# Designing a nanobody against NifZ

A histidine sits on a loop of the nitrogen fixation protein NifZ, with a glutamate nearby and a patch of hydrophobic side chains on the neighbouring strands. This is the surface our binder, a nanobody, faces.

Target sequence: MTEGRFPKYRRGQRVKAAIDLINDGSFPNTEPDGIVLGAGATGEIVRVAIHTEADVPIYTVDFGVQLLIGCFEEEITVL

Starting nanobody: QVQLQESGGGLVQPGGSLRLSCAASGSTSGIDFYGWYRQDPGKGRELVALIFSGGQLKYAGSVKGRFTISRDNAKNTVYLEMSSLKPEDTAVYYCNANQDTGGDYDDNFWGQGTQVTVSS

The predicted pose of the binder on its target:
């Protein structure tokens, strides 16, 4: 089955945050626009969400201790 | 599996406000995020806003400061509050859920869409 898109990363792949990952909302105990996780933190991709009707993959990355962060492709990079 | 039903679309003048609702029913366990997307004819669906199960929010730059995504867990409902609406916000708006259902298939689920028209 071909999606017509080629996500850059796959489930199980180890990655690092390419930039500081920001809370862009009213997440409890985190300042709006506060840093959730600093650049360089390493994690493992646990889910890749893609769809033929949508133009960007969404990655769920486990940065340890059940810290799961949704990331755009440009927010993560290879180790 | 989750089932999604949008409502709240309509015709509004520029500068106006609308609130879209997305009622989630069926099995809602295992949802990683809900999202709102919008689509112009002949184009792919453009991300508008995401709300992750952990509370993280993301917005497209074109709507940041004007649109707010939120969730009412007691009602299993996701909202998109739109203000300062512009003609370029005209589109069909789709609710999306990404759910781990354990299969080999794409686990994104979509509602039927609701039309928003901003017309002077």
């Amino acid at each position: 089955m071909t999606e017509g898109r080629f996500p850059k990363y796959r489930r199980g792949q180890r990655v690092k945050a390419a930039i500081d990952l920001i809370n862009d909302g009213s997440f409890p105990n985190t300042e709006p626009d506060g840093i959730v996780l600093g650049a360089g933190a390493t994690g493992e991709i646990v889910r890749v969400a893609i769809h033929t009707e949508a133009d960007v993959p969404i990655y769920t990355v486990d940065f340890g201790v059940q810290l799961l962060i949704g990331c755009f492709e440009e927010e993560i990079t290879v180790l | 599996q989750v089932q999604l039903q949008e409502s709240g679309g309509g015709l509004v003048q520029p500068g106006g406000s609308l609130r879209l609702s997305c009622a989630a029913s069926g099995s809602t366990s295992g949802i990683d995020f809900y999202g709102w997307y919008r689509q112009d004819p002949g184009k792919g669906r453009e991300l508008v806003a995401l709300i992750f199960s952990g509370g993280q929010l993301k917005y497209a730059g074109s709507v940041k400061g004007r649109f707010t995504i939120s969730r009412d867990n007691a009602k299993n409902t996701v909202y998109l509050e739109m203000s300062s609406l512009k003609p370029e916000d005209t589109a069909v708006y789709y609710c999306n859920a990404n759910q781990d259902t354990g299969g080999d298939y794409d686990d994104n689920f979509w509602g039927q869409g609701t039309q928003v028209t901003v017309s002077s």

All structures and effects here come from computational prediction, and real binding may differ. Residues are numbered sequentially along each chain, without an antibody numbering scheme. Each step modifies the best design so far and is compared with it.

## K58A

Is K58A predicted to enhance affinity, harm it or leave it alone? It is strongly detrimental. In the binder's CDR2, K58 lies against target F72 and forms a salt bridge with target E75. Alanine offers neither the reach nor the charge, which probably explains why no reliable pose emerges. Lysine stays.

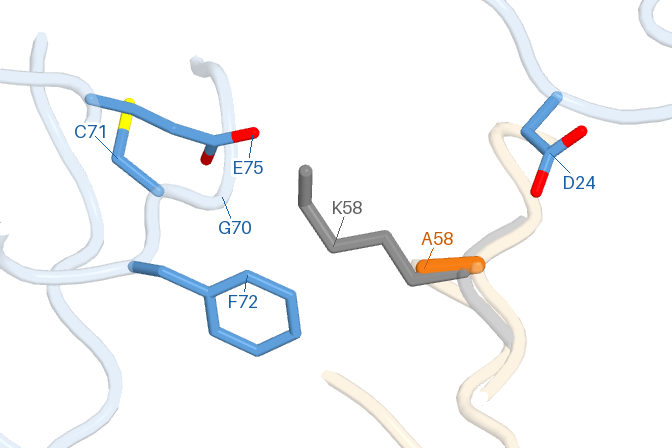
K58A, laid onto the earlier pose, near target F72 and E75, with the old side chain gray, the new one orange and target residues blue. These views use one predicted model apiece and draw its polar contacts as dashes; the description keeps to bonds found in a majority of the models.

## D104E

In which direction does D104E push predicted binding? Upward. This CDR3 aspartate has no consistent contact, while the longer glutamate just brushes target R11 and V48. Elsewhere, binder Q56 gains packing with target F27, binder K58 with target G70, and binder N96 a hydrogen bond to target H51. An acid suits an arginine's neighbourhood, but the benefit may be indirect. E104 is carried forward.

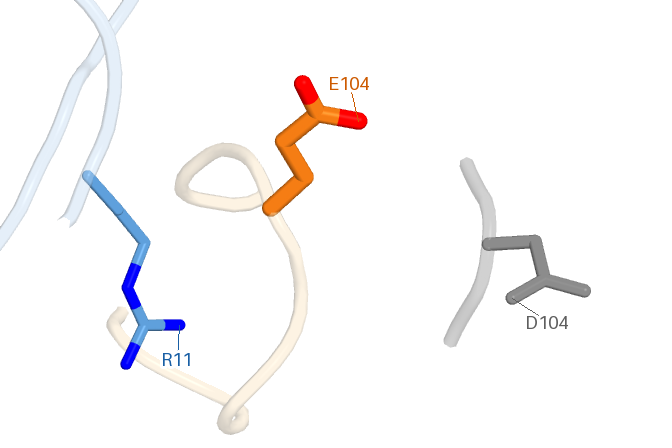
D104E near target R11, with the old binder laid onto the new pose.

## F52Q

How would you sum up the expected consequence of F52Q? A steep decline. The binder's CDR2 phenylalanine rests on target I58 and G70, and with glutamine the complex cannot be modelled confidently. A flexible, polar amide is presumably a poor cover for this nonpolar patch. We keep F52.

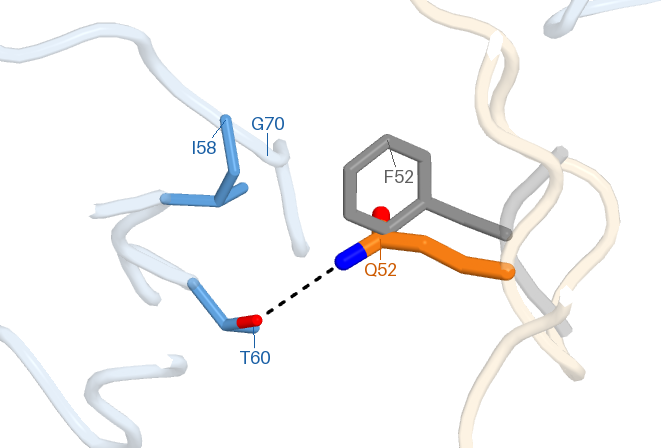
F52Q beside target I58, T60 and G70.

## D32T + F52L

Is predicted binding lost with D32T + F52L, or does it hold? It falls sharply, leaving no dependable pose. In CDR1, binder D32 packs and pairs with target R47 and hydrogen bonds to target T60; threonine removes its charge. Leucine keeps binder position 52 hydrophobic but lacks the flat ring that covers target I58 and G70. Either could be responsible, and both are dropped.

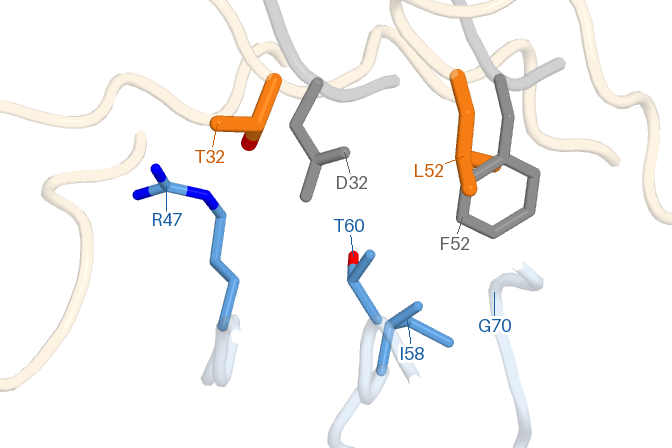
D32T + F52L with target R47, I58, T60 and G70.

## L50R

Would you class the modelled effect of L50R as enhancing, neutral or detrimental? Highly detrimental. Binder L50, in CDR2, nestles against target I58 and F72. Arginine would bring a long, charged side chain between these hydrophobic residues, a likely reason that no convincing pose is found. Leucine remains.

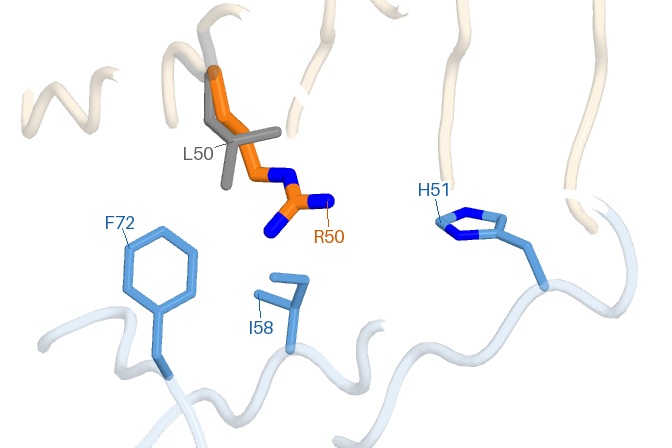
L50R, laid onto the earlier pose, near target H51, I58 and F72.

## F33Y + D106I

Which way does F33Y + D106I move expected binding? Downward. In the binder's CDR1, tyrosine touches target A49 and I58 just as phenylalanine does. In CDR3, D106 has a backbone hydrogen bond with target V48 and packs against A49, whereas isoleucine lies against target R47. Binder N96 and N98 also lose their hydrogen bonds to target H51. This step cannot separate the replacements, and neither is kept.

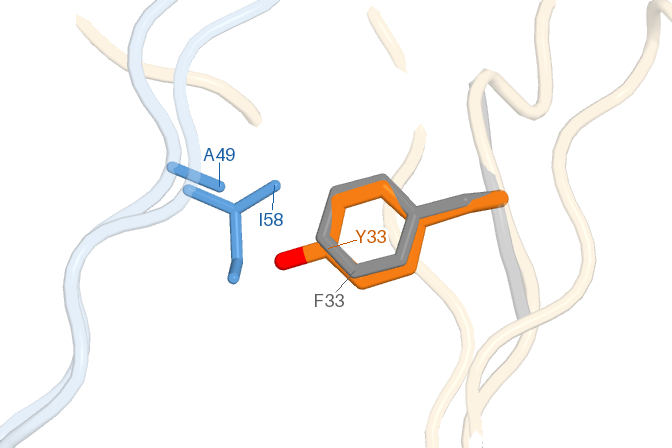
F33Y beside target A49 and I58.

## G54T + N108H

What word describes the predicted result of G54T + N108H? Improvement. In the binder's CDR2, threonine grazes target N29 and L68, where glycine makes no lasting contact. In CDR3, histidine keeps asparagine's packing against target H51 and adds a hydrogen bond to the backbone of target I50, although binder K58 slips off target G70. A compact polar ring plausibly suits this spot, but the credit belongs to the pair. Both join E104 in the best design so far.

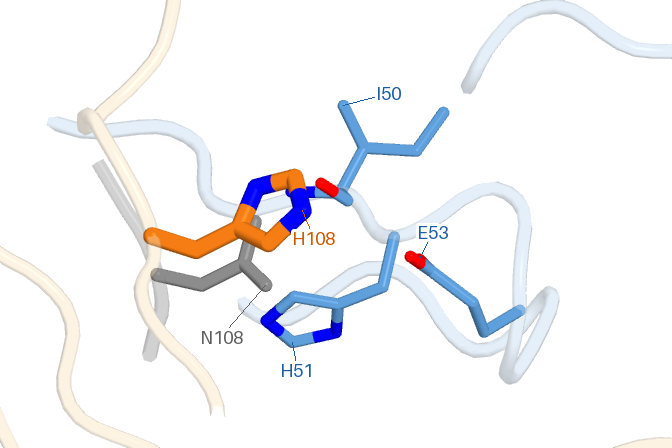
N108H with target I50, H51 and E53.

## L57P

Does L57P gain or lose binding in the prediction? It loses. The binder's CDR2 leucine only skims target S26, while proline packs against target D24. Farther off, binder G102 loses its backbone hydrogen bond to target R11, and binder H108 its bond to target I50. Proline's constrained backbone may shift how the whole nanobody sits. We retain leucine.

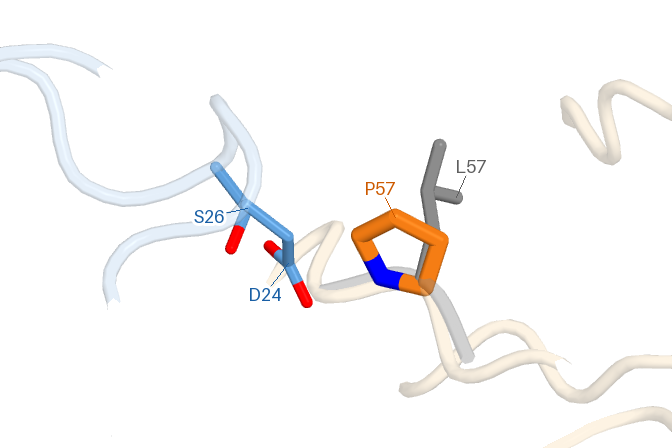
L57P near target D24 and S26.

## H108R

Is H108R expected to be enhancing, neutral or detrimental? Detrimental. Arginine at this binder position packs against target I50 and H51 and reaches E53 for a salt bridge, but gives up histidine's hydrogen bond to the I50 backbone. The new charge pair and extra contacts elsewhere apparently do not make up for a changed fit. H108 stays.

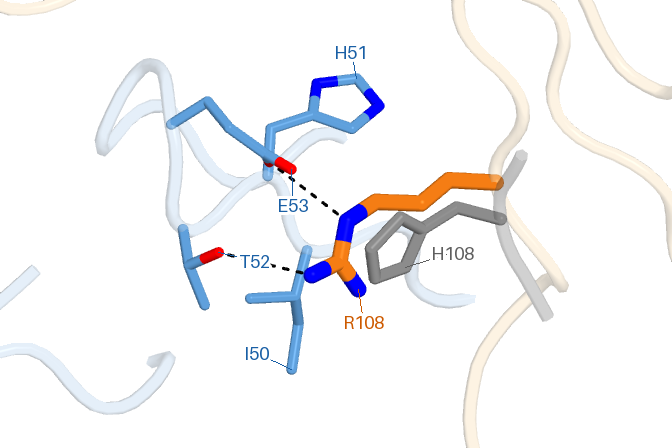
H108R with target I50, H51, T52 and E53.

## E104D + H108N

Where does E104D + H108N send predicted binding? Far downward. Both binder positions return to their starting residues. D104 still brushes target R11 but no longer V48. N108 keeps the hydrogen bond to target I50 and adds one to H51, so that backbone bond alone cannot explain a preference for histidine. Binder N96 and N98 lose their hydrogen bonds to target H51, which may matter more. The reversals are discarded.

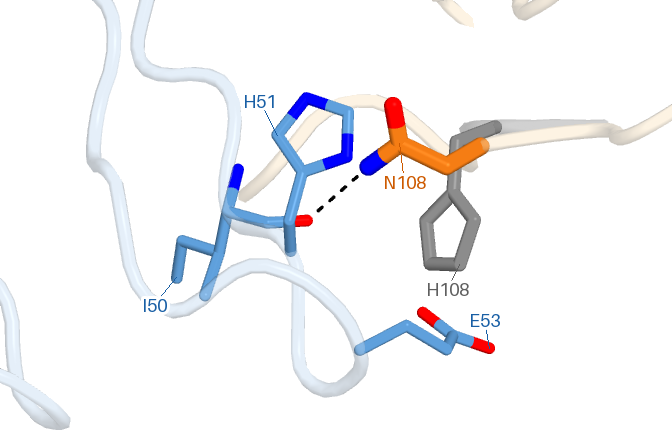
H108N beside target I50, H51 and E53.

## D32P + N96D

In brief, what is the computed consequence of D32P + N96D? A large decline. Binder P32 still touches target R47 but cannot form the salt bridge or the hydrogen bond to T60. In CDR3, binder D96 keeps asparagine's hydrogen bond to target H51 but loses its packing. A stiffened CDR1 or a new charge beside the histidine could each be costly. Neither is adopted.

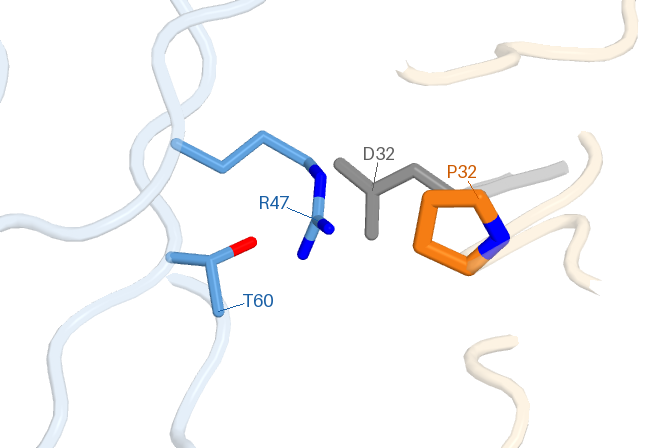
D32P near target R47 and T60.

## N96K

Is predicted binding preserved with N96K? No, it drops steeply. Lysine hydrogen bonds to target H51 and packs against it, as asparagine does. Its neighbours change, though: binder N98 loses its bond to target H51, and binder H108 its bond to target I50. The longer, charged side chain seems to disturb the arrangement around the target histidine. N96 is retained.

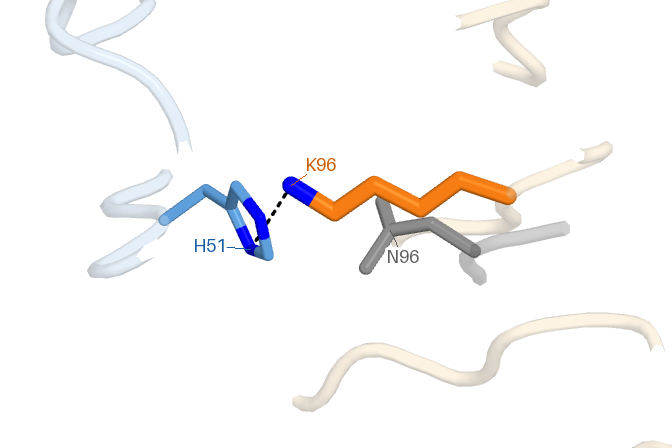
N96K beside target H51.

## D106Y

How would you classify the predicted effect of D106Y on affinity? About neutral. Tyrosine preserves the binder's backbone hydrogen bond with target V48, spreads over R47, V48 and A49, and hydrogen bonds to T60. Meanwhile, binder D32 loses its hold on target R47 and T60. The ring appears to take over D32's partners, so gains and losses may cancel. We continue with D106.

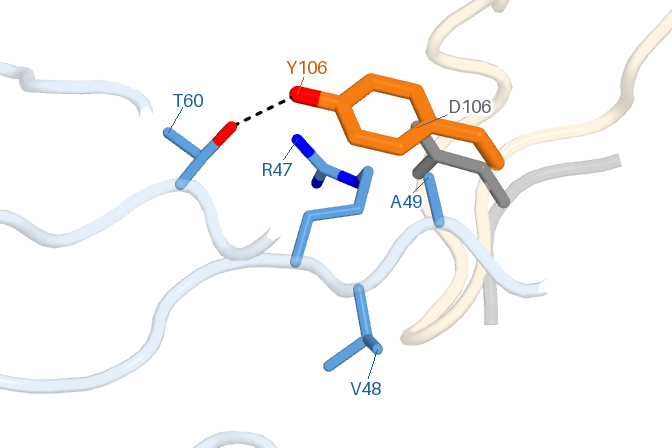
D106Y with target R47, V48, A49 and T60.

## T54N + E104D

In which direction does T54N + E104D shift modelled binding? Downward. Binder N54 trades threonine's light touches for a hydrogen bond to the backbone of target L68. Binder D104 grazes target R11 and V48 much as glutamate does, while binder H108 loses its bond to target I50. The result fits the earlier preference for E104, without isolating it. T54 and E104 stay.

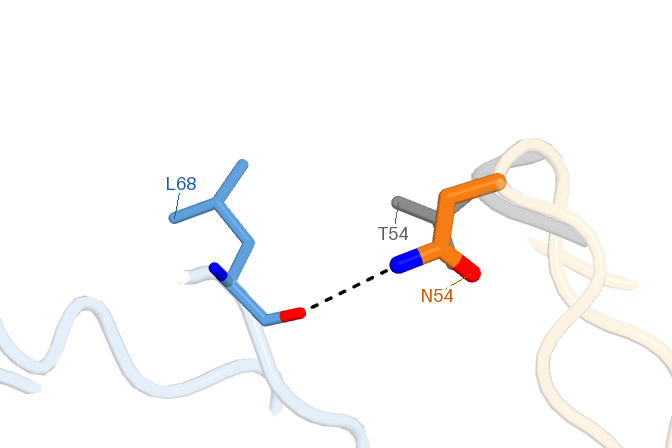
T54N near target L68.

## N96T + G102Y

What verdict fits the expected outcome of N96T + G102Y? Decline. Binder T96 keeps the hydrogen bond to target H51 but not the packing. In CDR3, binder G102 hydrogen bonds to target R11 through its backbone, while tyrosine merely skims that arginine. Glycine's flexibility may permit the closer approach, though either replacement could carry the cost. Both are set aside.

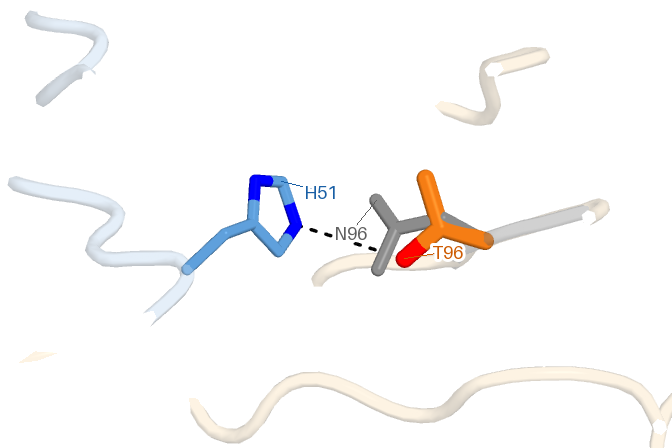
N96T beside target H51.

## Q56Y + H108S

Is binding predicted to be lost or gained with Q56Y + H108S? Lost, by a wide margin. In CDR2, binder Q56 packs against target F27 and G70 and hydrogen bonds to the G70 backbone. Tyrosine lies against target I69 and G70 without that bond. Serine, much smaller than binder H108, scarcely reaches target I50 and H51. Loosening two separate parts of the interface probably explains the fall, and the pair is dropped.

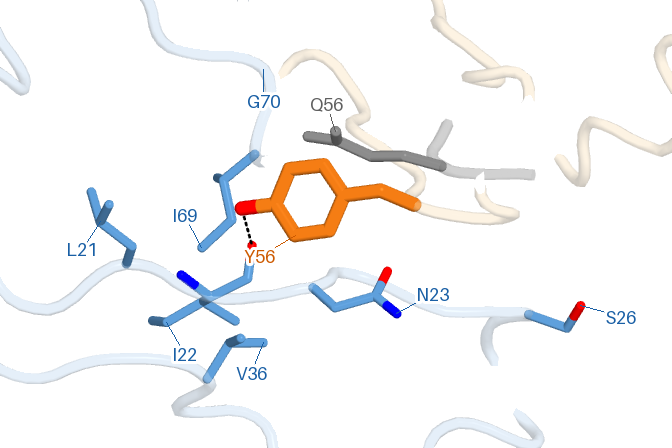
Q56Y among nearby target residues, including S26, I69 and G70.

## G102D + E104G

Does the prediction make G102D + E104G enhancing, neutral or detrimental? Detrimental. Despite its complementary charge, binder D102 makes no stable contact with target R11, and G104 only brushes it. The backbone bonds from binder positions 102 and 103 to that arginine disappear, as does binder Y105's packing on target P7. Loop shape may count for more here than simply having an acid nearby. G102 and E104 remain.

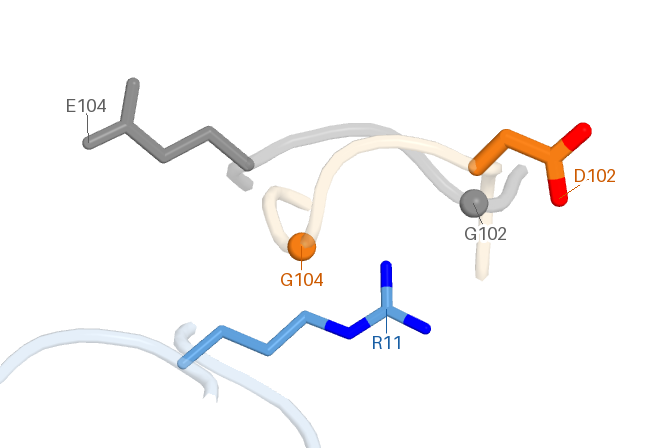
G102D + E104G near target R11.

## D106I

Which way does D106I alone push predicted binding? Hardly anywhere. Binder I106 keeps the backbone hydrogen bond with target V48 and packs against R47 and A49. A backbone bond needs no particular side chain, which may explain this position's tolerance. It also casts suspicion on F33Y in the earlier pair, although that was a different background. D106 stays.

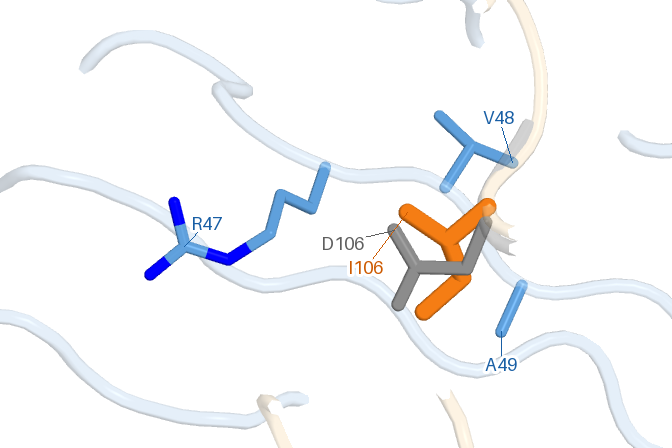
D106I with target R47, V48 and A49.

## What NifZ wants from a binder

The best design overall carries G54T + D104E + N108H. Its predicted binding is far better than the starting nanobody's, with moderate confidence in the modelled interface.

Final nanobody: QVQLQESGGGLVQPGGSLRLSCAASGSTSGIDFYGWYRQDPGKGRELVALIFSTGQLKYAGSVKGRFTISRDNAKNTVYLEMSSLKPEDTAVYYCNANQDTGGEYDDHFWGQGTQVTVSS

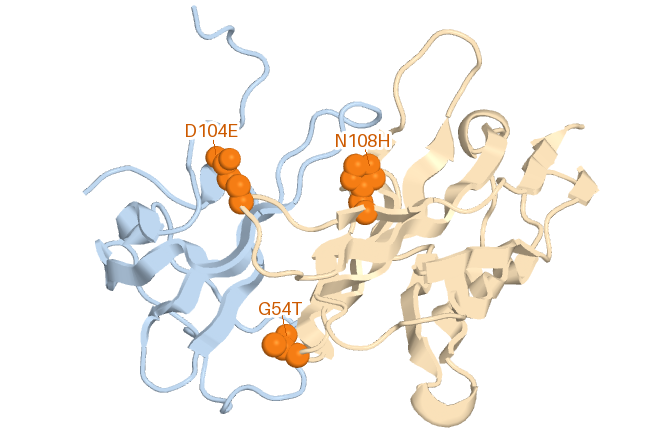
The final complex, with the target pale blue, the binder pale orange and side chains that differ from the start as orange spheres.

The predictions favor a hydrophobic core of binder F33, L50 and F52 over target A49, I58 and G70. Beside it, they favor a long, positive side chain at binder position 58, crossing target F72 to reach E75, and, less certainly, a glutamine at 56 bonded to the target's G70 backbone.

Around target H51, they favor compact polar residues: binder N96, N98 and H108. Near target R11 and R47, the preferred arrangement has acidic binder D32, D100 and E104, with glycines at 102 and 103 offering their backbones. Binder T54 comes with an improvement but is never tested alone, and position 106 accepts aspartate, tyrosine or isoleucine.

The predictions argue against polar or charged replacements in the core, truncating binder K58, proline at 57, and long positive side chains at 96 or 108. An extra salt bridge or hydrogen bond is no guarantee of better predicted binding when neighbouring contacts give way.